Scientist: The target is a NIPSNAP domain-containing protein from Sordariomycetes: MKISFAFLFALPATLARQQPPTELRSYTLATVNATNQYVQIWKKHIESLKQFNITTRAVWTPEGNDKQVMALVQYAIGDDPADVGAAYMASEAFTNDMVGFNFSNFESVVSTVLDPTSFSPVL

The starting design is an 83-residue minibinder: MLEKLLDELEKKVGGPNKKLMLVLIKELKEMVKKGASPDALLPQLGKVKFYFYFGAGDNDTWTEEQKQVHQLIKEIKAEIKKL

Structure prediction before any mutation:
């Protein structure tokens, strides 16, 4: 039993996730105008993310905060969010989406990769 | 002071966006050398900051080196605003 148990724990950490990885992104902008501009950019991000097999599930502006944009994105099964996200962010598609946007308007970005619980409804 | 902070930042950046951030920092250093205004420098630093956030993940999980990188970016911003 110990040998069998040790083999189970020795499975490589590179095994793909069983569920598509999900990422919640929260952007805080310096001004309402920059926030509205970034909301419009997300219309472009929805399409450009598809080129990287990243699906946008939602884009929100929270009630009571007119300087925040939130997005829920989902990666393909087997993809590493860090690697695929970095490739997207370095791409011409991302750069073209951002034309005319002043990056100094990003006050903060919080990005959290999420694993669904066993009872979570399917997205 | 600004050039020293940028050298420190260049030494400490890591993560999945490291290569891109190094390119952006090198460009920022050249812009400072050429006397670029804060209006040009702040957007460039903003790009470095943006890519840091996506490479760093959740703030609660930041390593000490990631916290140091974030602090350096804040200090560089303050120095640029003094120009």
């Amino acid at each position: 039993m110990k040998i069998s148990f040790a083999f189970l724990f020795a499975l490589p950490a590179t095994l793909a996730r069983q569920q598509p990885p999900t990422e919640l992104r929260s952007y805080t902008l310096a001004t309402v105008n920059a926030t509205n501009q970034y909301v419009q950019i997300w219309k472009k991000h929805i399409e450009s993310l598809k080129q990287f097999n990243i699906t946008t599930r939602a884009v929100w502006t929270p009630e009571g905060n007119d300087k925040q944009v939130m997005a829920l994105v989902q990666y393909a099964i087997g993809d590493d969010p860090a690697d695929v996200g970095a490739a997207y962010m370095a791409s011409e598609a991302f750069t073209n989406d951002m034309v005319g946007f002043n990056f100094s308007n990003f006050e903060s970005v919080v990005s959290t990769v999420l694993d669904p619980t066993s009872f979570s409804p399917v997205l | 002071m600004l050039e020293k902070l940028l050298d420190e930042l260049e030494k400490k950046v890591g993560g999945p966006n490291k290569k891109l951030m190094l390119v952006l920092i090198k460009e920022l250093k050249e812009m400072v050398k050429k006397g670029a205004s804060p209006d040009a420098l702040l957007p460039q630093l903003g790009k470095v900051k943006f890519y840091f956030y996506f490479g760093a993940g959740d703030n609660d999980t930041w390593t000490e080196e990631q916290k140091q990188v974030h602090q350096l970016i804040k200090e560089i911003k303050a120095e640029i605003k003094k120009l």

All structures and mutation effects here are computed predictions, not measurements.

Does N17D/P43R reduce the binder's affinity for the target?

Colleague: Yes, predicted affinity falls, so the starting design remains our reference. In a binder loop, Asp17 grazes target Ala86, as asparagine did, and also Met89. In helix 3, Arg43 keeps proline's contact with target Asn102. Binder Phe54 loses target Tyr27, which may contribute.

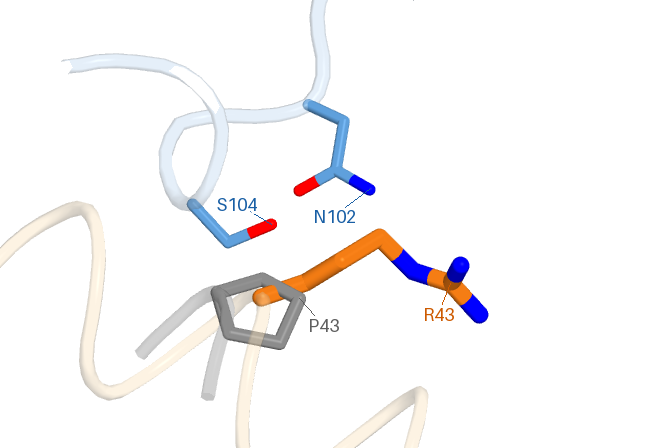
P43R beside target Asn102 and Ser104, with the old side chain gray, the new one orange and target residues blue. In every panel, a dashed line is a polar contact in that particular model; only those that persist from model to model count as bonds in the text.

Scientist: What would you expect K47L/F50I to do to binding strength?

Colleague: Probably weaken it greatly. In the reference's helix 3, Lys47 rests against target Phe103, while Phe50 sits among target Tyr27, Met89, Phe94, Phe103, Phe106 and Val109. Isoleucine may fill that hydrophobic pocket poorly, but this candidate cannot be placed reliably, so its contacts are unknown.

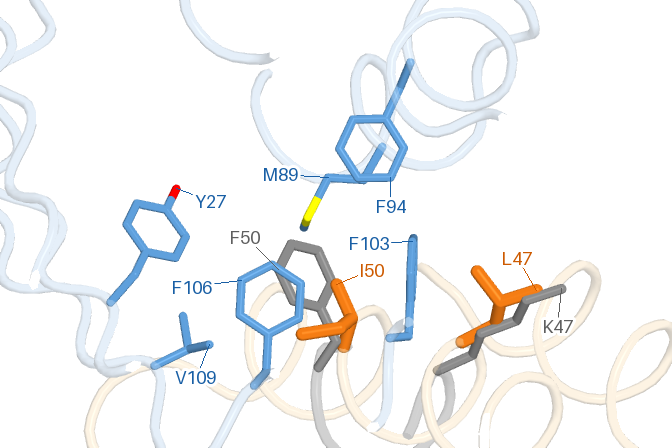
K47L/F50I with target Tyr27, Met89, Phe94, Phe103, Phe106 and Val109.

Scientist: Explain what F50V/Y51F does to binding.

Colleague: It impairs predicted binding. Val50 reaches only Phe103 and Phe106 in the target pocket. Its neighbour Phe51 touches target Met89 and Phe94 but, lacking tyrosine's hydroxyl, loses the hydrogen bond to the Met89 backbone. Either loss could matter.

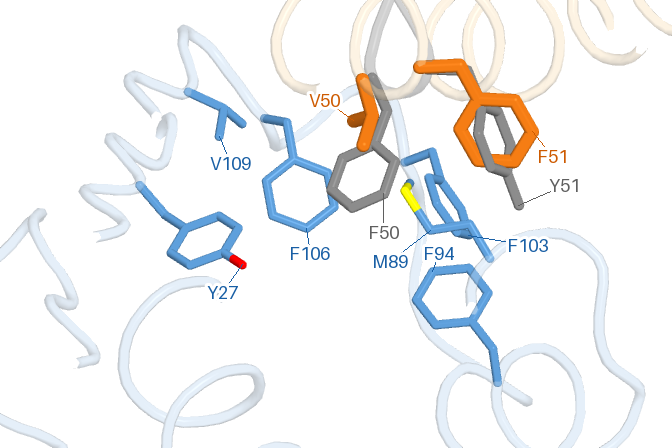
F50V/Y51F with target Met89, Phe94, Phe103 and Phe106.

Scientist: Is complex formation favoured or disfavoured by F50N/D58N?

Colleague: Strongly disfavoured in the prediction, with no dependable bound structure. The binder's loop residue Asp58 only grazes target Ser111 in the reference, so I suspect the greater cost is putting small, polar asparagine where Phe50 fills a hydrophobic pocket.

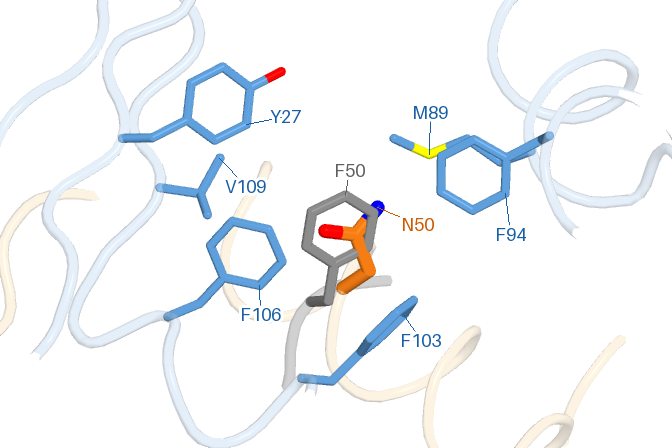
F50N with target Tyr27, Phe94, Phe103 and Phe106.

Scientist: Claim: the F50W/Y51R candidate binds better than the reference. Agree or disagree?

Colleague: Disagree; it is predicted to bind far worse. Trp50 reaches target Tyr38 but gives up Met89 and Val109. Arg51 keeps the hydrogen bond to target Met89 without tyrosine's packing, and binder Phe54 loses target Ser111. The larger ring at position 50 may seat the helix differently.

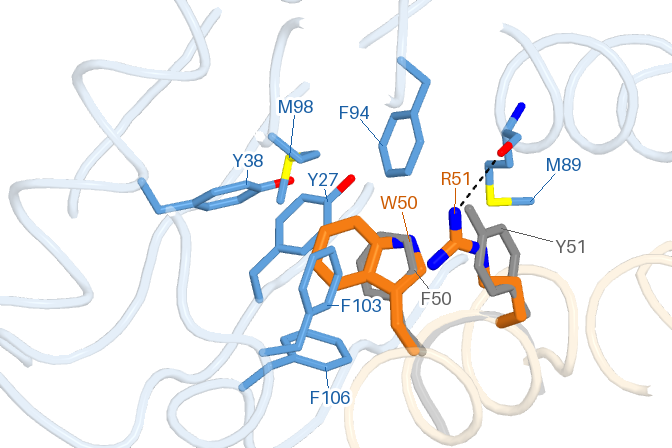
F50W/Y51R with target Tyr27, Tyr38, Met89 and Phe94.

Scientist: Does K47S/F54V reduce binding to the target?

Colleague: Yes, modelled binding drops sharply. Ser47 hardly reaches target Phe103, where lysine packed. Further along helix 3, Phe54 covers target Arg25, Tyr27, Met89, Val109 and Ser111, whereas valine retains only Met89 and Val109. Shortening both side chains plausibly removes too much packing.

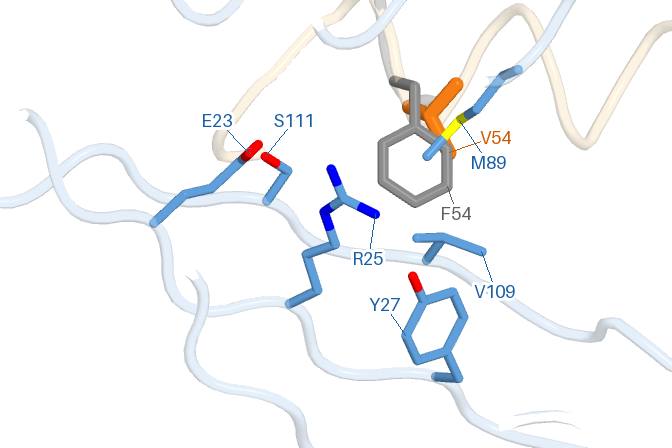
F54V with target Arg25, Tyr27, Met89, Val109 and Ser111.

Scientist: Does P43N/Y53E reduce the binder's affinity?

Colleague: No, it raises predicted affinity greatly, and this candidate becomes the reference. Asn43 keeps the contact with target Asn102 and adds a hydrogen bond to the Phe103 backbone. Also in helix 3, Tyr53 lay against target Ser108 and Val109; Glu53 packs against Val109 and hydrogen-bonds to its backbone. Binder Tyr51 gains target Phe94 too. Satisfying exposed backbone groups may explain the gain, though neither mutation can take sole credit.

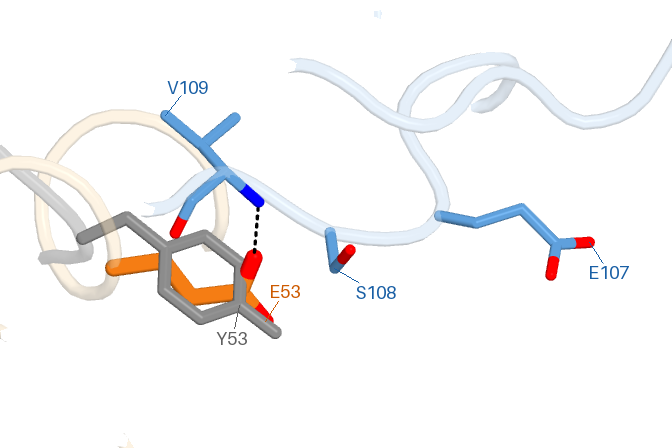
Y53E with target Glu107, Ser108 and Val109.

Scientist: What do you expect from F50I/F54Y, if anything?

Colleague: Probably weaker binding. Tyr54 adds hydrogen bonds to target Glu23, Arg25 and Tyr75, but Ile50 retains only Phe106 and Val109 of the target pocket. Binder Lys49 gains contact with target Glu107 while losing its bond to the Phe106 backbone, and binder Tyr51 loses target Phe94. The new polar contacts apparently cannot offset the losses.

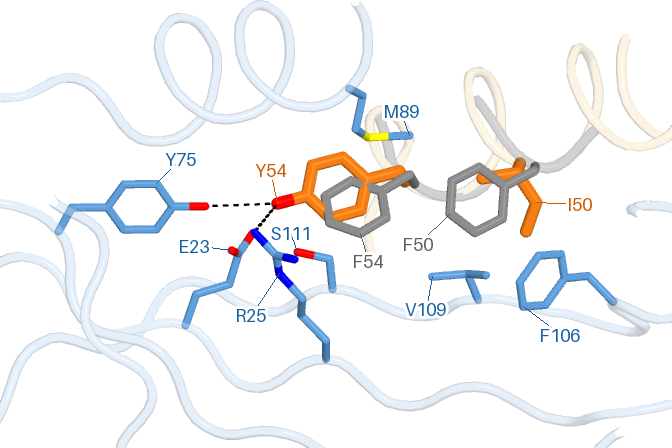
F50I/F54Y with target Glu23, Arg25, Tyr75, Phe106 and Val109.

Scientist: Explain how A36E/H70F affects binding.

Colleague: It leaves predicted binding about unchanged, and neither mutation is kept. Binder positions 36, in a loop, and 70, in helix 4, make no lasting target contact before or after. Binder Glu53 picks up target Ser108 without evident benefit.

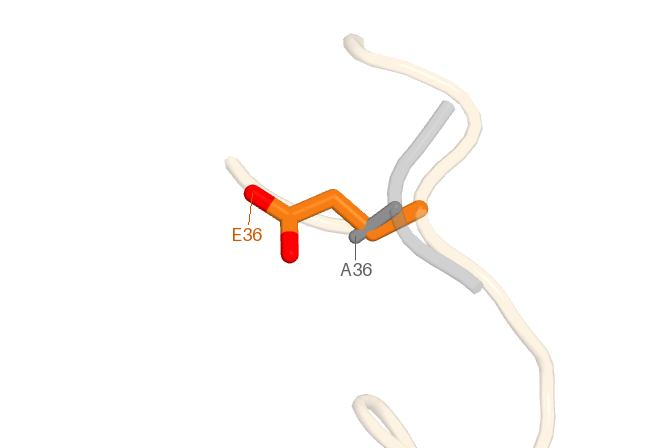
A36E, with no target residue near enough to draw.

Scientist: Does L20Q/E53P favour or disfavour complex formation?

Colleague: It is predicted to disfavour it strongly. In helix 2, Leu20 packs against target Ala90, which glutamine only skims. Pro53 touches target Val109 and Ser111 but loses the backbone hydrogen bond. Binder Tyr51 also loses target Phe94, and binder Phe54 loses target Arg25 and Val109, perhaps because proline distorts helix 3.

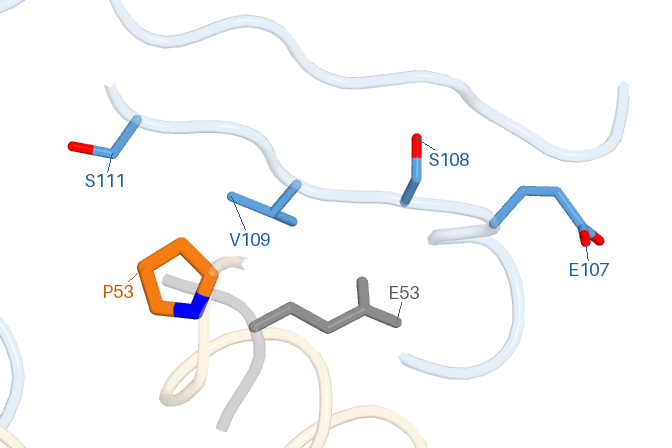
E53P with target Ser108, Val109 and Ser111.

Scientist: Claim: D39V/E53D improves on the reference. Agree or disagree?

Colleague: Disagree; predicted binding is about equal, so the reference stands. In helix 3, residue 39 just brushes target Asn102 either way. Asp53 preserves glutamate's packing and backbone bond at target Val109, suggesting a shorter acid suffices. Binder Lys49 loses its bond to target Phe106, and binder Tyr51 its contact with target Phe94, at no clear cost.

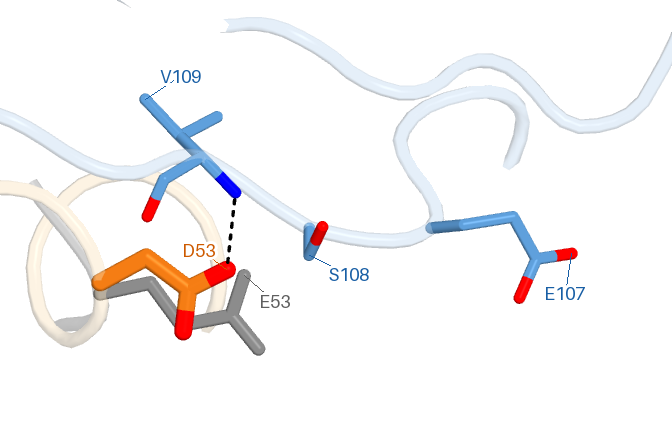
E53D with target Glu107, Ser108 and Val109.

Scientist: Does N43Q/Y51W reduce binding?

Colleague: Yes, it reduces computed binding. Gln43 still meets target Asn102 and Trp51 still meets target Met89, but their hydrogen bonds to the target backbone disappear. So does packing between position 51 and target Phe94, and between binder Leu20 and target Ala90. The larger side chains may fit these sites less well.

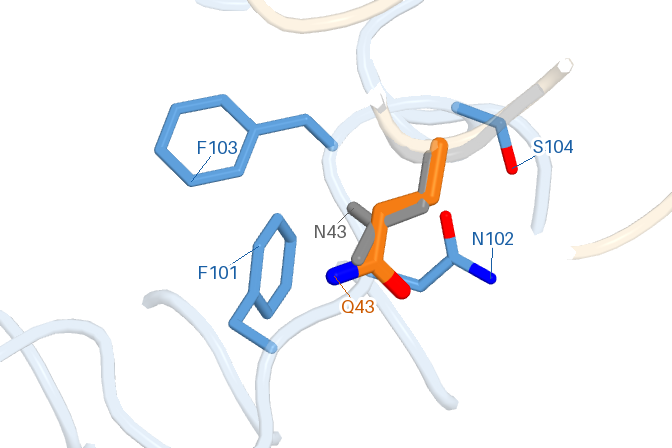
N43Q with target Asn102 and Phe103.

Scientist: Does E53R/F54M lower affinity for the target?

Colleague: Yes, predicted affinity is lower. Yet Arg53 keeps glutamate's interactions with target Val109 and adds a hydrogen bond to Ser108, while Met54 touches the same target residues as phenylalanine. The contacts do not explain this result.

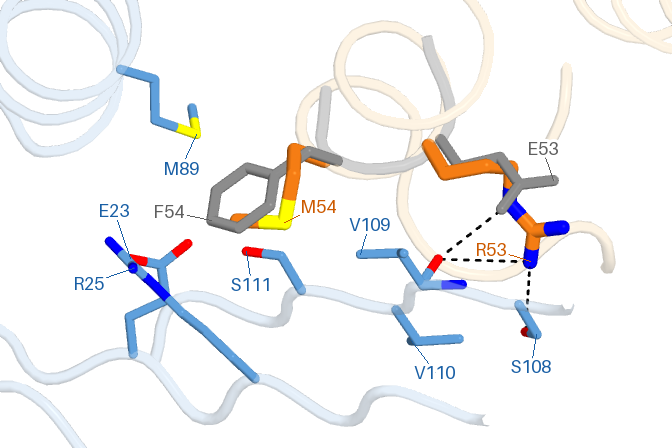
E53R/F54M with target Arg25, Met89, Ser108 and Val109.

Scientist: What would you expect V23K/D58P to do to binding strength?

Colleague: Probably strengthen it, and both mutations join the reference. Position 23, in helix 2, has no persistent target contact as either residue. In the loop, Asp58 only skimmed target Val110 and Thr112, whereas Pro58 packs against Val110. Its nonpolar ring may suit that valine and steady the loop, although Lys23 could contribute indirectly.

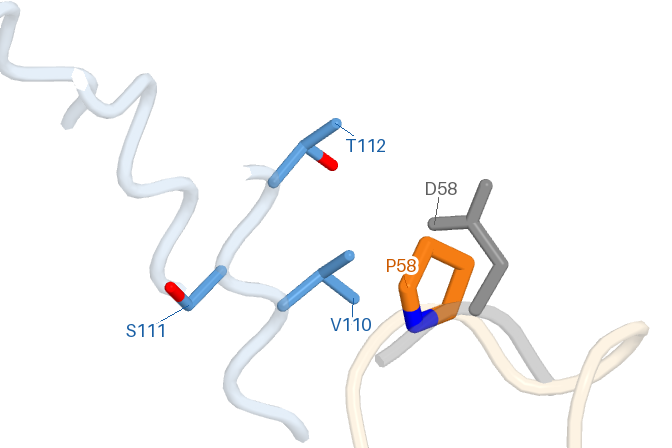
D58P with target Val110, Ser111 and Thr112.

Scientist: Explain what F54S/N59P does to binding.

Colleague: It enhances predicted binding, making this the reference. Ser54 gives up most of phenylalanine's broad packing, but keeps target Met89 and hydrogen-bonds to Arg25. Loop residue 59, previously without a stable contact, now rests on target Val110, and binder Pro16 gains target Ala82. Serine may suit this partly charged patch, or the proline contacts may outweigh a loss there.

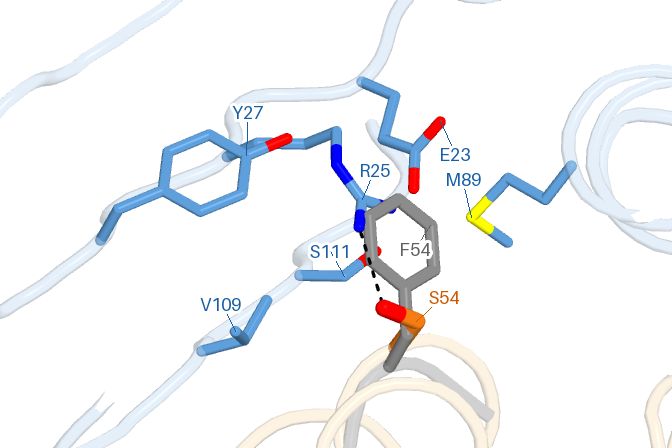
F54S with target Glu23, Arg25, Tyr27 and Met89.

Scientist: Is complex formation favoured or disfavoured by L42K/F50Y?

Colleague: Neither; the prediction is about the same, and the reference stays. Helix 3 residue 42 hardly reaches target Ser104 as leucine or lysine. Tyr50 keeps the pocket contacts except target Tyr27, suggesting that a similarly sized ring can stand in for phenylalanine.

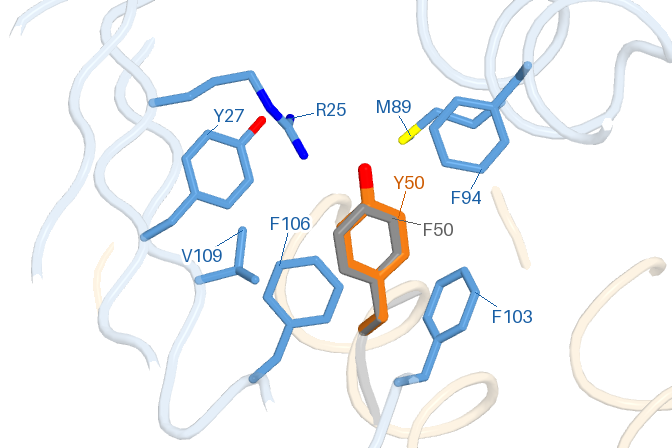
F50Y with target Tyr27, Phe94, Phe103 and Phe106.

Scientist: Claim: N43E/Y51L makes a better binder than the reference. Agree or disagree?

Colleague: Disagree; it is modelled as about equal and is not kept. Glu43 still touches target Asn102 and Leu51 target Met89, but both backbone hydrogen bonds and the contact with target Phe94 go. The contacts do not show why this is tolerated, but it cautions against calling those bonds essential.

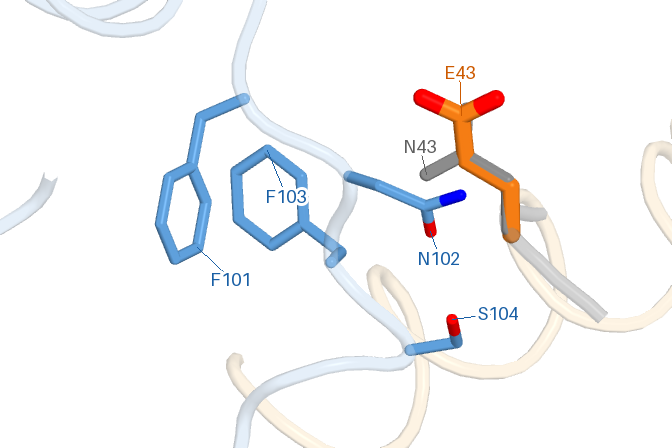
N43E with target Asn102 and Phe103.

Scientist: Does G46R/S54I reduce binding to the target?

Colleague: Yes, it is expected to. In helix 3, Gly46 made only glancing contact; arginine lies against target Phe103, Ser104 and Phe106 and bonds to the Phe106 backbone. However, binder Lys49 loses its backbone bonds to target Phe106 and Glu107, and binder Asn43 loses target Asn102. Ile54 packs against target Arg25 and Val109 without serine's hydrogen bond. Arginine may simply displace existing interactions.

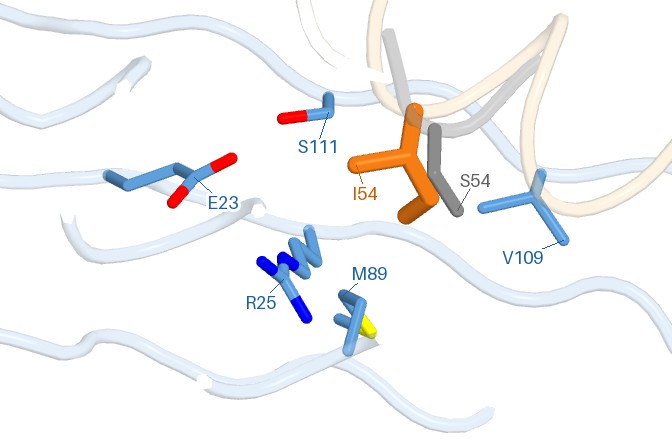
S54I with target Arg25, Met89 and Val109.

Scientist: Does K47M/K81E reduce the binder's affinity?

Colleague: No, predicted affinity stays about level, and the reference is retained. Met47 lies against target Phe103 as lysine did, suggesting that chain length matters more than charge there. Position 81, in helix 4, has no regular target contact either way.

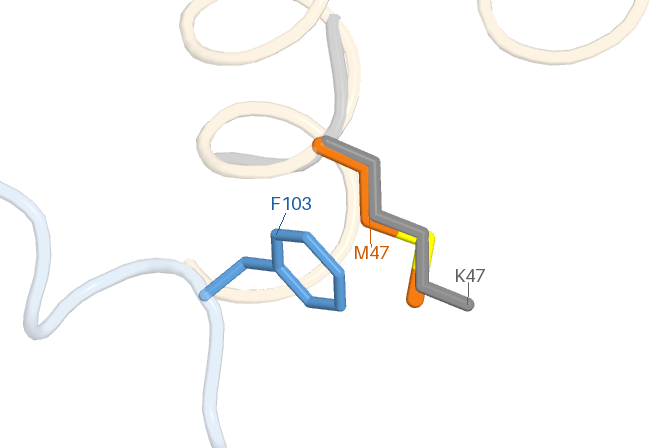
K47M with target Phe103.

Scientist: Which candidate is best overall?

Colleague: The one carrying V23K/P43N/Y53E/F54S/D58P/N59P. Its interface is confidently modelled, and it is predicted to bind far better than the start.

Its sequence is: MLEKLLDELEKKVGGPNKKLMLKLIKELKEMVKKGASPDALLNQLGKVKFYFESGAGPPDTWTEEQKQVHQLIKEIKAEIKKL

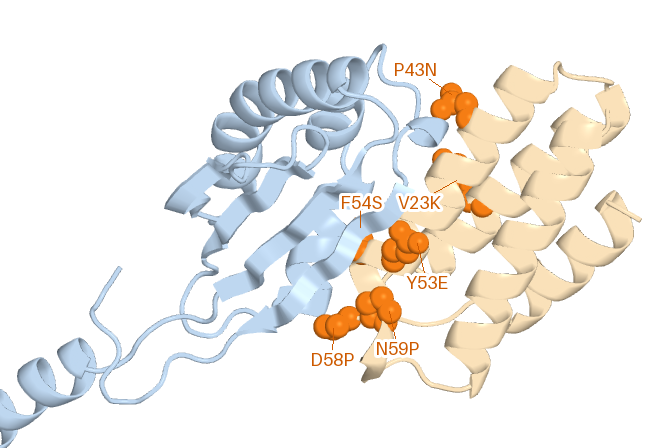
The final complex, with the target pale blue, the binder pale orange and side chains that differ from the start as orange spheres.

Scientist: What does this target want from a binder?

Colleague: The predictions favour an aromatic anchor on helix 3, flanked by polar side chains that reach the target's backbone. Mutations come in pairs throughout, so individual preferences are inferences.

Binder position 50 wants phenylalanine or tyrosine in the pocket around target Phe94, Phe103 and Phe106. Position 47 suits a long chain, lysine or methionine, against target Phe103, and position 51 suits tyrosine or leucine against target Met89. Binder Leu20 adds packing against target Ala90.

Along the target strand, the predictions favour glutamate or aspartate at binder position 53, bonding to the backbone of target Val109. Binder Asn43 and Lys49 add backbone bonds, though some can be spared. Binder Ser54, facing target Arg25, is favoured in combination with prolines at 58 and 59 against target Val110.

Avoid small, branched or oversized residues at 50, arginine or tryptophan at 51, and proline at 53. Do not rely on extra hydrogen bonds alone: candidates with Tyr54, Arg53 or Arg46 each make new ones and are still predicted to bind worse.